Fitting a nanobody to the helical face of a DUF1232 protein

The chemical problem at this site is to cover hydrophobic side chains that lie among lysines, glutamates and amides, without stranding those polar groups away from water or a partner. The surface is mostly helical and belongs to a DUF1232 domain-containing protein from Eubacteriales; the sequence may represent just one domain. The binder is a 112-residue nanobody. All structures and outcomes here are computed predictions, not measurements, and would need experiments to confirm them.

Target sequence: MNGNYANCYSETSFWDKIRQEGKMAGETLCQKAFVLYYILERENLPESVKGEITEALGYFISPDDVIPDFVPAVGYTDDMDKIMEALKNVAEYVDEEVNQKASEMMHKVFPT

Starting nanobody: EVQLVESGGGLVQAGGSLRLSCVASGITLSNFFTAWYRQPPGNERDWVATIIDDDTVYADSVKGRFTVSRDNAKNTLYLQMNSLEPEDTATYYCWDAYNNIWGQGTLVTVSS

Predicted complex (target, then binder):
């Protein structure tokens, strides 16, 4: 059982994090995070896949450590690593619907 | 016109190799997420491999035998297929997530 960060995940916490820090985290990270989020909406998703995703998103949500918040772009490198690893492990579950929903959310958060 | 065009399919003996190409026109292939799928005769479309940014990930059935790559200067996605087996017989499609478009497919037939 290695789901420490999975326990940090909730839908509410994810969207709170995006609202508060999404623009600071940047478009590339957010797009990948949204893809992971919308994979969770798929039916019949294996528990191992759910675990991969919630662990990565939980890590992103977790308010970790004594990292200076004065350098926003640099402060998300570990989050990107975790999100990218999860996306590679679940790449098979990225389909047209998941990607469309993620793209629509990207336009809402980054409208220009 | 906006399209993806696959080529390079054909008939090959088991143990052989083929290199498939997917050329984009009217759009630029994204660095975000592009993938190869295949549809065996009479079956559903199966995921084969994905390239995300410059990282690659493969279905278990093709690991070690297939390699995906992208040449941005030629706006082309490649699939190098080695050690081909009869079960690799399928129509191979490329998909670009950013533009949400599929190619028309290229048929690979592997004879024993």
């Amino acid at each position: 059982m290695n789901g420490n960060y999975a326990n940090c995940y909730s839908e509410t916490s994810f969207w709170d994090k995006i609202r508060q820090e999404g623009k600071m985290a940047g478009e590339t990270l957010c797009q990948k995070a949204f893809v992971l989020y919308y994979i969770l909406e798929r039916e019949n998703l294996p528990e191992s896949v759910k675990g991969e995703i919630t662990e990565a998103l939980g890590y992103f949500i977790s308010p970790d450590d004594v990292i200076p918040d004065f350098v926003p772009a640099v402060g998300y490198t570990d989050d990107m690593d975790k999100i990218m690893e999860a996306l590679k492990n679940v790449a098979e579950y990225v389909d047209e619907e998941v990607n469309q929903k993620a793209s629509e959310m990207m336009h809402k958060v980054f409208p220009t | 016109e906006v399209q993806l065009v696959e080529s390079g399919g054909g008939l090959v003996q088991a143990g052989g190799s083929l290199r498939l190409s997917c050329v984009a026109s009217g759009i630029t292939l994204s660095n975000f997420f592009t993938a190869w799928y295949r549809q065996p005769p009479g079956n559903e479309r199966d995921w084969v491999a994905t390239i995300i940014d410059d990282d690659t990930v493969y279905a278990d059935s093709v690991k070690g035998r297939f390699t995906v790559s992208r040449d941005n200067a030629k706006n082309t996605l490649y699939l190098q297929m080695n050690s081909l087996e009869p079960e690799d017989t399928a129509t191979y499609y490329c998909w670009d997530a950013y533009n949400n478009i599929w190619g028309q497919g290229t048929l690979v037939t592997v004879s024993s």

Numbering runs sequentially along each chain and follows no antibody scheme. In the starting model, the nanobody's CDR1 sets Phe32 against target Gln31 and Lys32, and Phe33 against target Ala91 and Val94. In CDR2, Ile52 covers target Met84, Leu87 and Lys88, while Asp53 and Asp55 pair with target lysines. In CDR3, Trp95 and Ala97 meet the stretch from target Val94 to Asn99. The framework also takes part: Tyr37 hydrogen-bonds to the backbone of target Val94, Trp47 rests on target Glu92, and Trp102 hydrogen-bonds to target Glu96. Each round alters the working design, the best so far, and is judged against it computationally. All changes are in the nanobody.

Round 1 combines Phe33→Leu with Ala97→Phe, and the calculation strongly disfavors the pair. Beforehand, the ring of Phe33 covers target Ala91 and Val94, and the backbone of Ala97 hydrogen-bonds to target Asn99. The variant cannot be placed reliably on the target, so its contacts are unknown. One ring is removed and another added, and either could be responsible.

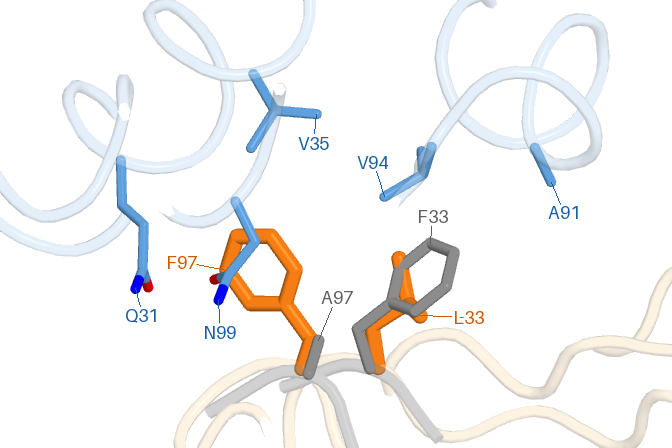
Phe33→Leu and Ala97→Phe, with old side chains in gray, new ones in orange, and target Gln31, Val35, Ala91, Val94 and Asn99 in blue. Dashes in these pictures mark polar contacts in a single prediction; the text follows the consensus of the predictions, so the two can differ.

In round 2, Phe33→Leu comes with Asp53→Ser and is again strongly disfavored. Asp53 forms a salt bridge with target Lys32 and touches target Met84, and serine has no charge to offer the lysine. No dependable complex emerges. The shared leucine casts suspicion on position 33, but neither round tests it alone.

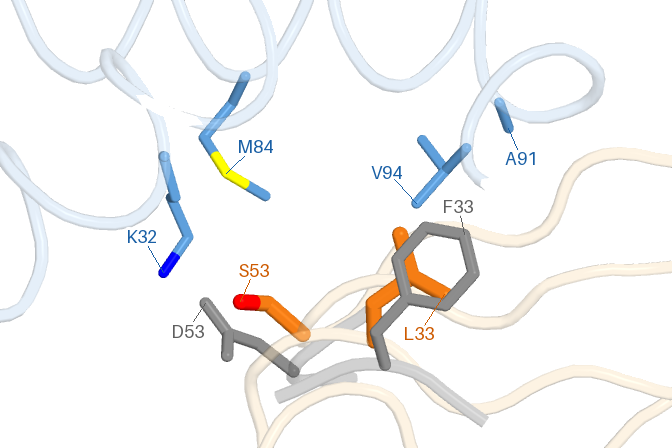
Phe33→Leu and Asp53→Ser with target Lys32, Met84, Ala91 and Val94.

Round 3 makes Trp95→Arg, which is heavily disfavored. The indole spreads across target Val94, Asp95, Glu96 and Asn99, where a loop runs into a helix. Arginine might seem a natural partner for those acids, yet the variant finds no convincing binding mode. The broad ring probably matters more here than a complementary charge.

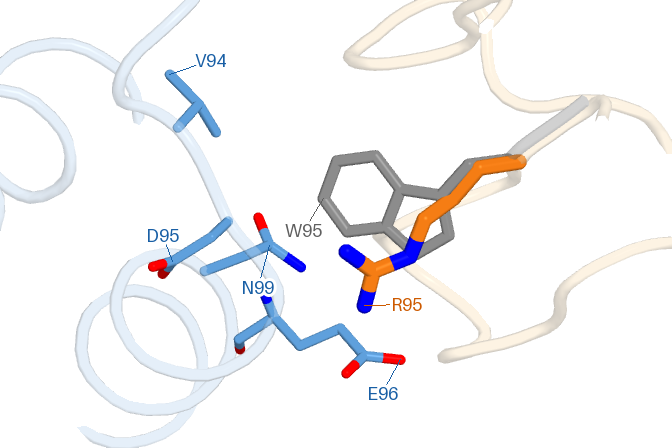
Trp95→Arg laid onto the earlier design's pose, beside target Val94, Asp95, Glu96 and Asn99.

Round 4, Val57→Leu in CDR2, is disfavored by a wide margin. Valine only grazes target Lys88 and Ala91, and with leucine the nanobody's placement becomes uncertain. Such light contacts do not explain so large an effect, though the β-branched valine may help to hold the local backbone in shape.

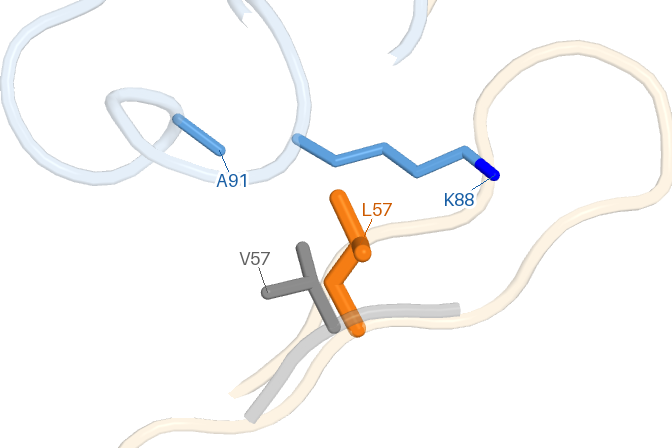
Val57→Leu near target Lys88 and Ala91.

Round 5 tries Phe33→Trp, and the calculation strongly disfavors it. The side chain facing target Ala91 and Val94 stays aromatic, but gains bulk and a polar NH. The resulting model is too uncertain to show its contacts; a reasonable inference is that the space fits a phenyl ring better than an indole.

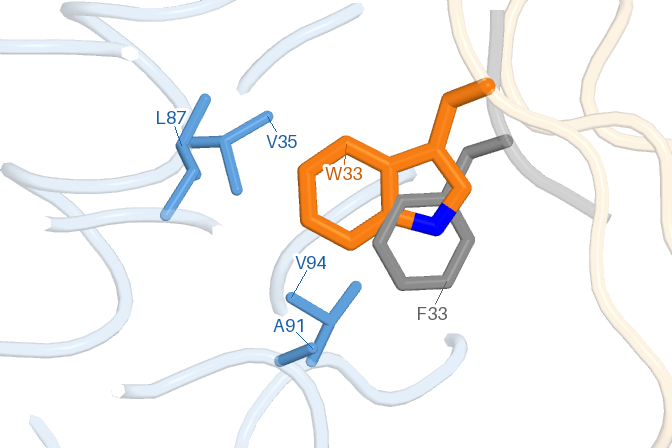
Phe33→Trp among target Val35, Leu87, Ala91 and Val94.

Round 6 pairs Asp55→Glu with Ala97→Tyr and is favored, so both changes enter the working design. Glu55 does what the aspartate did, lying against target Met84 and Lys88 and forming a salt bridge with the lysine. Tyr97 keeps the backbone hydrogen bond to target Asn99 and adds packing against target Val35, Val94 and Asn99. Elsewhere, nanobody Asn100 now touches and hydrogen-bonds to target Asn99, while nanobody Asp53 loses contact with target Met84. Covering the valines with a ring is an appealing explanation, but the two changes cannot be credited separately.

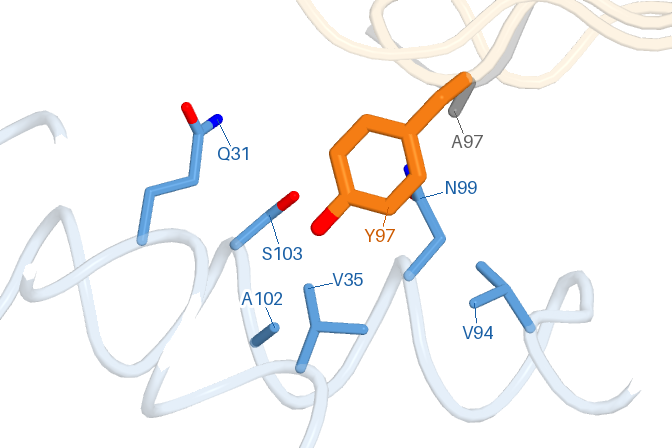
Ala97→Tyr with target Gln31, Val35, Val94, Asn99, Ala102 and Ser103.

Round 7 brings Phe32→Glu and Tyr97→Ser, a strongly disfavored combination. In the working design, Phe32 reaches target Val35 and Leu87 as well as Gln31 and Lys32, so it shares Val35 with the tyrosine. The variant has no trustworthy placement. Losing both rings probably uncovers this hydrophobic patch, at a cost that any attraction between glutamate and target Lys32 does not repay.

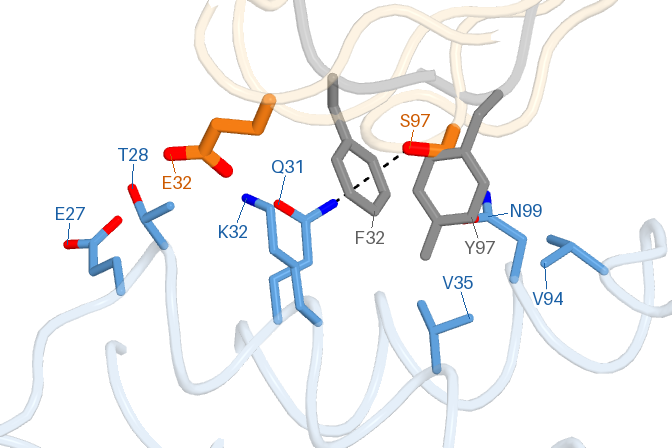
Phe32→Glu and Tyr97→Ser with target residues including Gln31, Lys32, Val35, Val94 and Asn99.

Glu55→Tyr, in round 8, is disfavored. Tyrosine still lies against target Met84 and Lys88, but the salt bridge disappears, as does the contact between nanobody Thr50 and target Ala91. Since the local packing survives, the result suggests that the negative charge at position 55 makes a contribution of its own.

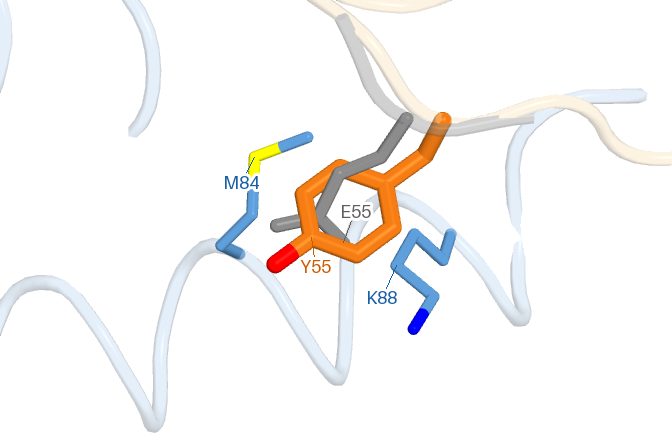
Glu55→Tyr beside target Met84 and Lys88.

Round 9 introduces Val57→Asp, which the calculation heavily disfavors. Valine now rests against target Lys88, and although an acid could in principle pair with that lysine, no reliable complex is predicted. With leucine also faring poorly, the position seems to need valine's compact, branched shape.

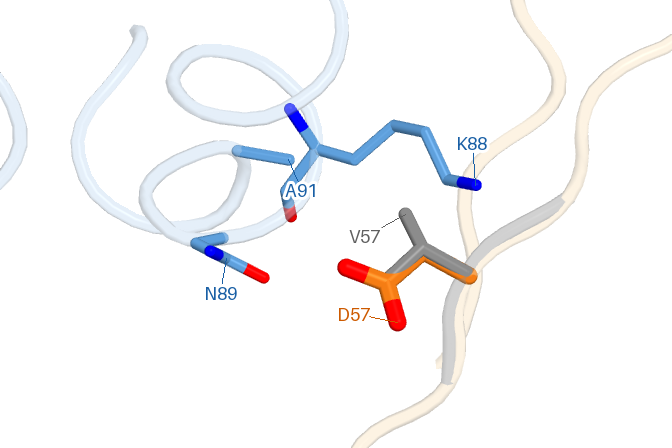
Val57→Asp superimposed on the earlier design's pose, with target Lys88, Asn89 and Ala91.

In round 10, Asp53→Val is strongly disfavored. The aspartate's remaining interaction is its salt bridge to target Lys32, which valine cannot make, and the variant's position on the target is unresolved. Because this change comes alone, it argues more directly than round 2 that the lysine needs an acidic partner.

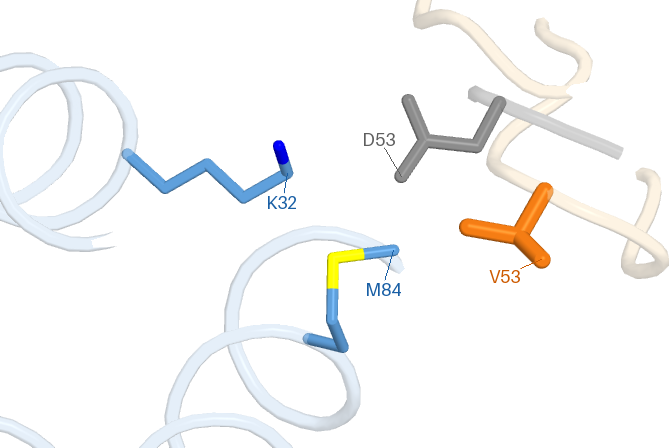
Asp53→Val near target Lys32 and Met84.

Round 11 couples Thr50→Asn with Tyr97→Phe and is disfavored by a large margin. Thr50, in CDR2, sits against target Ala91, and asparagine replaces its branched side chain with a more polar amide. Phenylalanine retains the ring that meets target Val35 and Val94 but lacks the hydroxyl. With no credible model and no separate test, the cost could lie at either position.

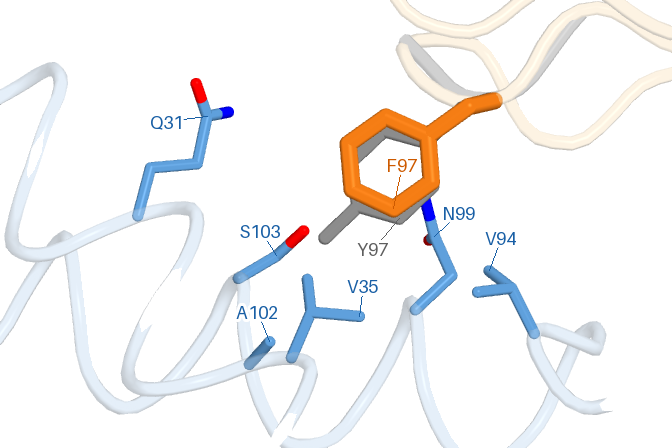
Tyr97→Phe laid onto the earlier design's pose, with target Gln31, Val35, Val94, Asn99, Ala102 and Ser103.

Round 12 makes Val57→Lys and Trp95→Val, and the calculation strongly disfavors them. The first puts a positive charge where valine touched target Lys88, and the second removes the indole from target Val94 and its neighbors. The new contacts cannot be read with confidence. Repulsion and lost packing are both plausible, and both positions have already proved sensitive alone.

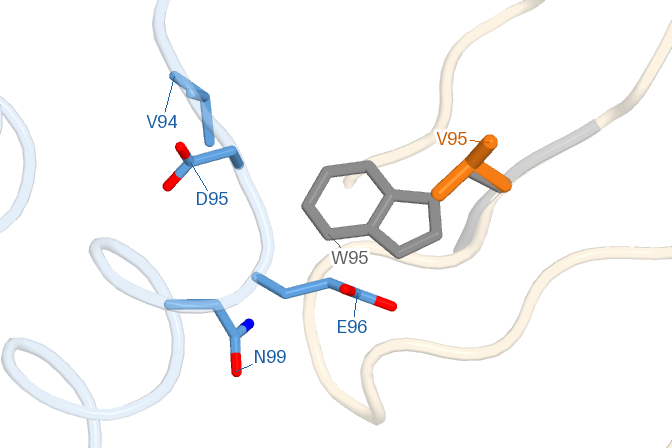
Trp95→Val overlaid on the earlier design's pose, with target Val94, Asp95, Glu96 and Asn99.

Asn100→Trp, the CDR3 change in round 13, is heavily disfavored. The asparagine touches and hydrogen-bonds to target Asn99, whereas the tryptophan variant settles into no well-defined complex. A bulky ring is probably a poor substitute for a small amide on this polar part of the helix.

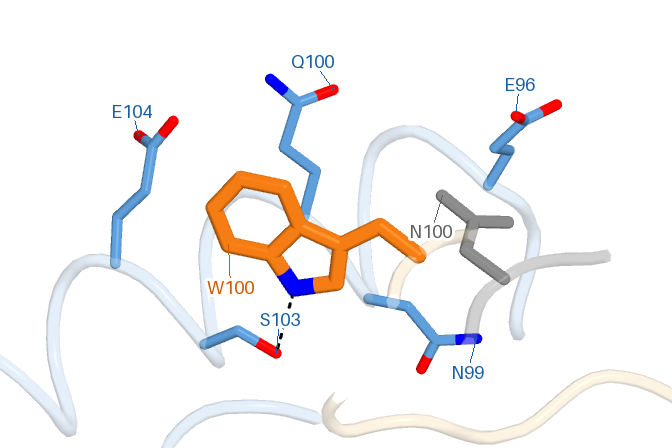
Asn100→Trp with target Glu96, Asn99, Gln100, Ser103 and Glu104.

Round 14 tries Tyr98→Gln, which is favored and joins the working design. This CDR3 tyrosine has no consistent contact with the target, and glutamine merely brushes target Gln31. That hardly accounts for the gain. A slimmer polar side chain may suit the rim of the interface, or the loop's conformation, better than a ring.

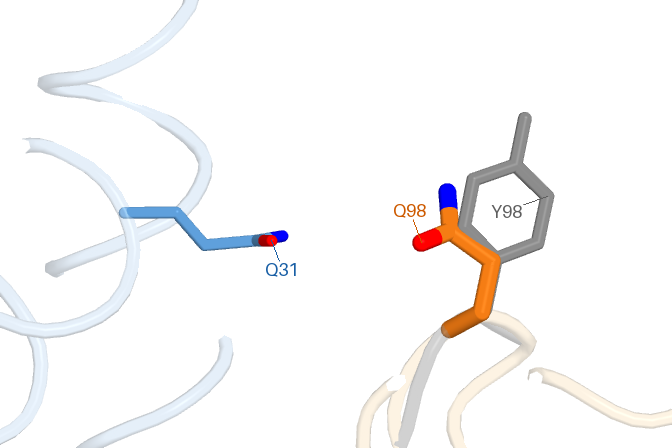
Tyr98→Gln near target Gln31.

In round 15, Gln98→Pro is strongly disfavored. The light touch on target Gln31 vanishes, and nanobody Glu55 loses its contact with target Met84. Proline restricts the backbone and removes its NH, so it may distort CDR3 right beside Tyr97 and shift the way the nanobody sits.

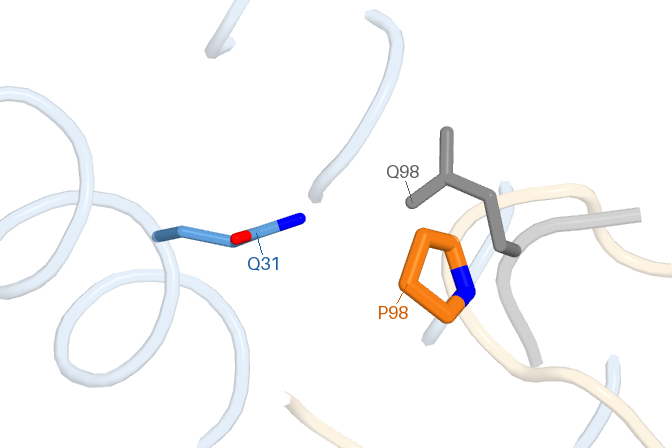
Gln98→Pro beside target Gln31.

Round 16 joins Tyr97→Ser to Asn100→Arg, and the calculation heavily disfavors the result. Serine gives up the ring that covers target Val35, Val94 and Asn99, while arginine puts a long, charged chain where asparagine leaned on target Asn99. The binding geometry becomes uncertain. Serine at 97 has now appeared in two poor variants, though always with another change.

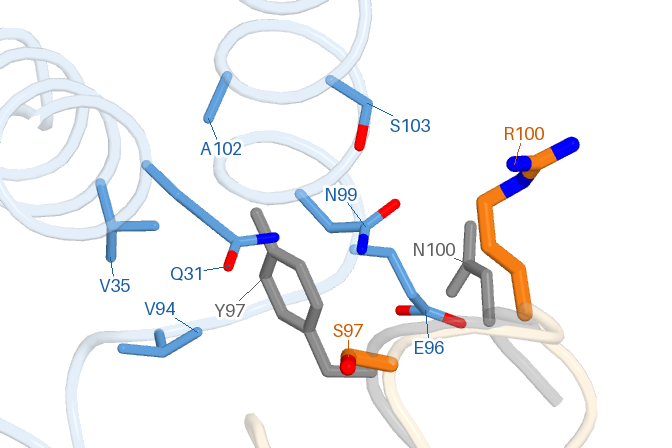
Tyr97→Ser and Asn100→Arg laid onto the earlier design's pose, with target residues including Val35, Val94, Glu96 and Asn99.

Round 17 makes Asn99→Tyr in the nanobody's CDR3, and the calculation is essentially indifferent. Neither side chain keeps any regular contact with the target, which fits the neutral result. The working design retains asparagine.

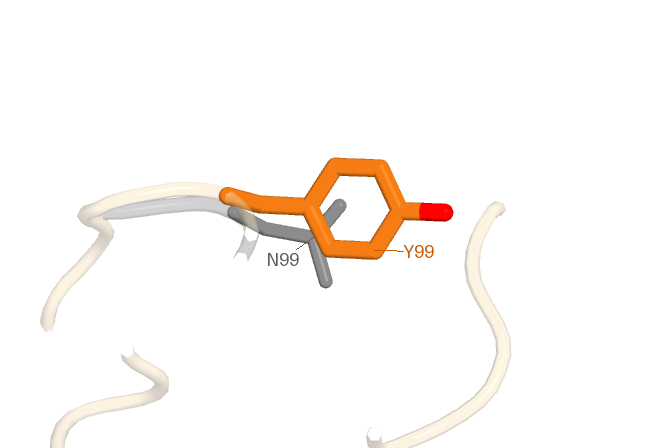
Nanobody Asn99→Tyr, with no target residue close enough to be drawn.

The best design overall is the one from round 14, carrying Asp55→Glu, Ala97→Tyr and Tyr98→Gln. The calculation strongly favors it over the start, although its predicted interface is only moderately confident.

Final nanobody: EVQLVESGGGLVQAGGSLRLSCVASGITLSNFFTAWYRQPPGNERDWVATIIDDETVYADSVKGRFTVSRDNAKNTLYLQMNSLEPEDTATYYCWDYQNNIWGQGTLVTVSS

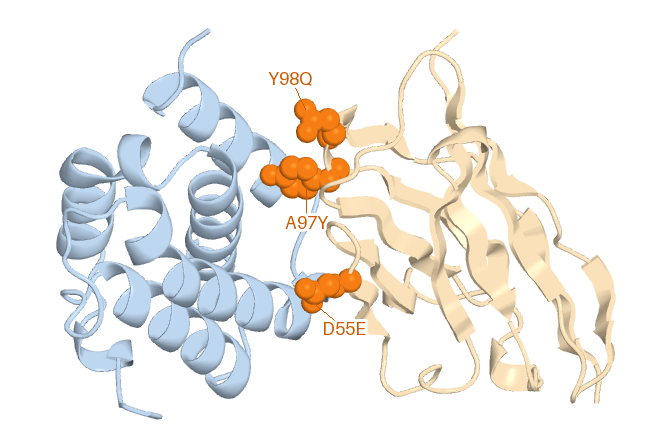
The whole final complex, with the target in pale blue, the nanobody in pale orange and the side chains that differ from the start as orange spheres.

For this target, the predictions favor a closely fitted aromatic surface with acids alongside. Nanobody Phe32, Phe33, Trp95 and Tyr97 cover the patch formed by target Val35, Leu87, Ala91 and Val94, and extend to target Asn99. Acids at nanobody positions 53 and 55 pair with target Lys32 and Lys88. Compact side chains appear to suit the margins, with valine at 57 and asparagine at 100, and glutamine is preferred at 98. Nanobody Tyr37, Trp47, Ile52 and Trp102 also carry the modelled interface, but no alternatives are tested there.

The predictions argue against removing either acid, enlarging Phe33, replacing Trp95 with a charged chain, lengthening or charging Val57, and putting proline at 98 or tryptophan at 100. They also lean toward keeping Phe32, Thr50 and Tyr97, although that evidence comes only from paired changes.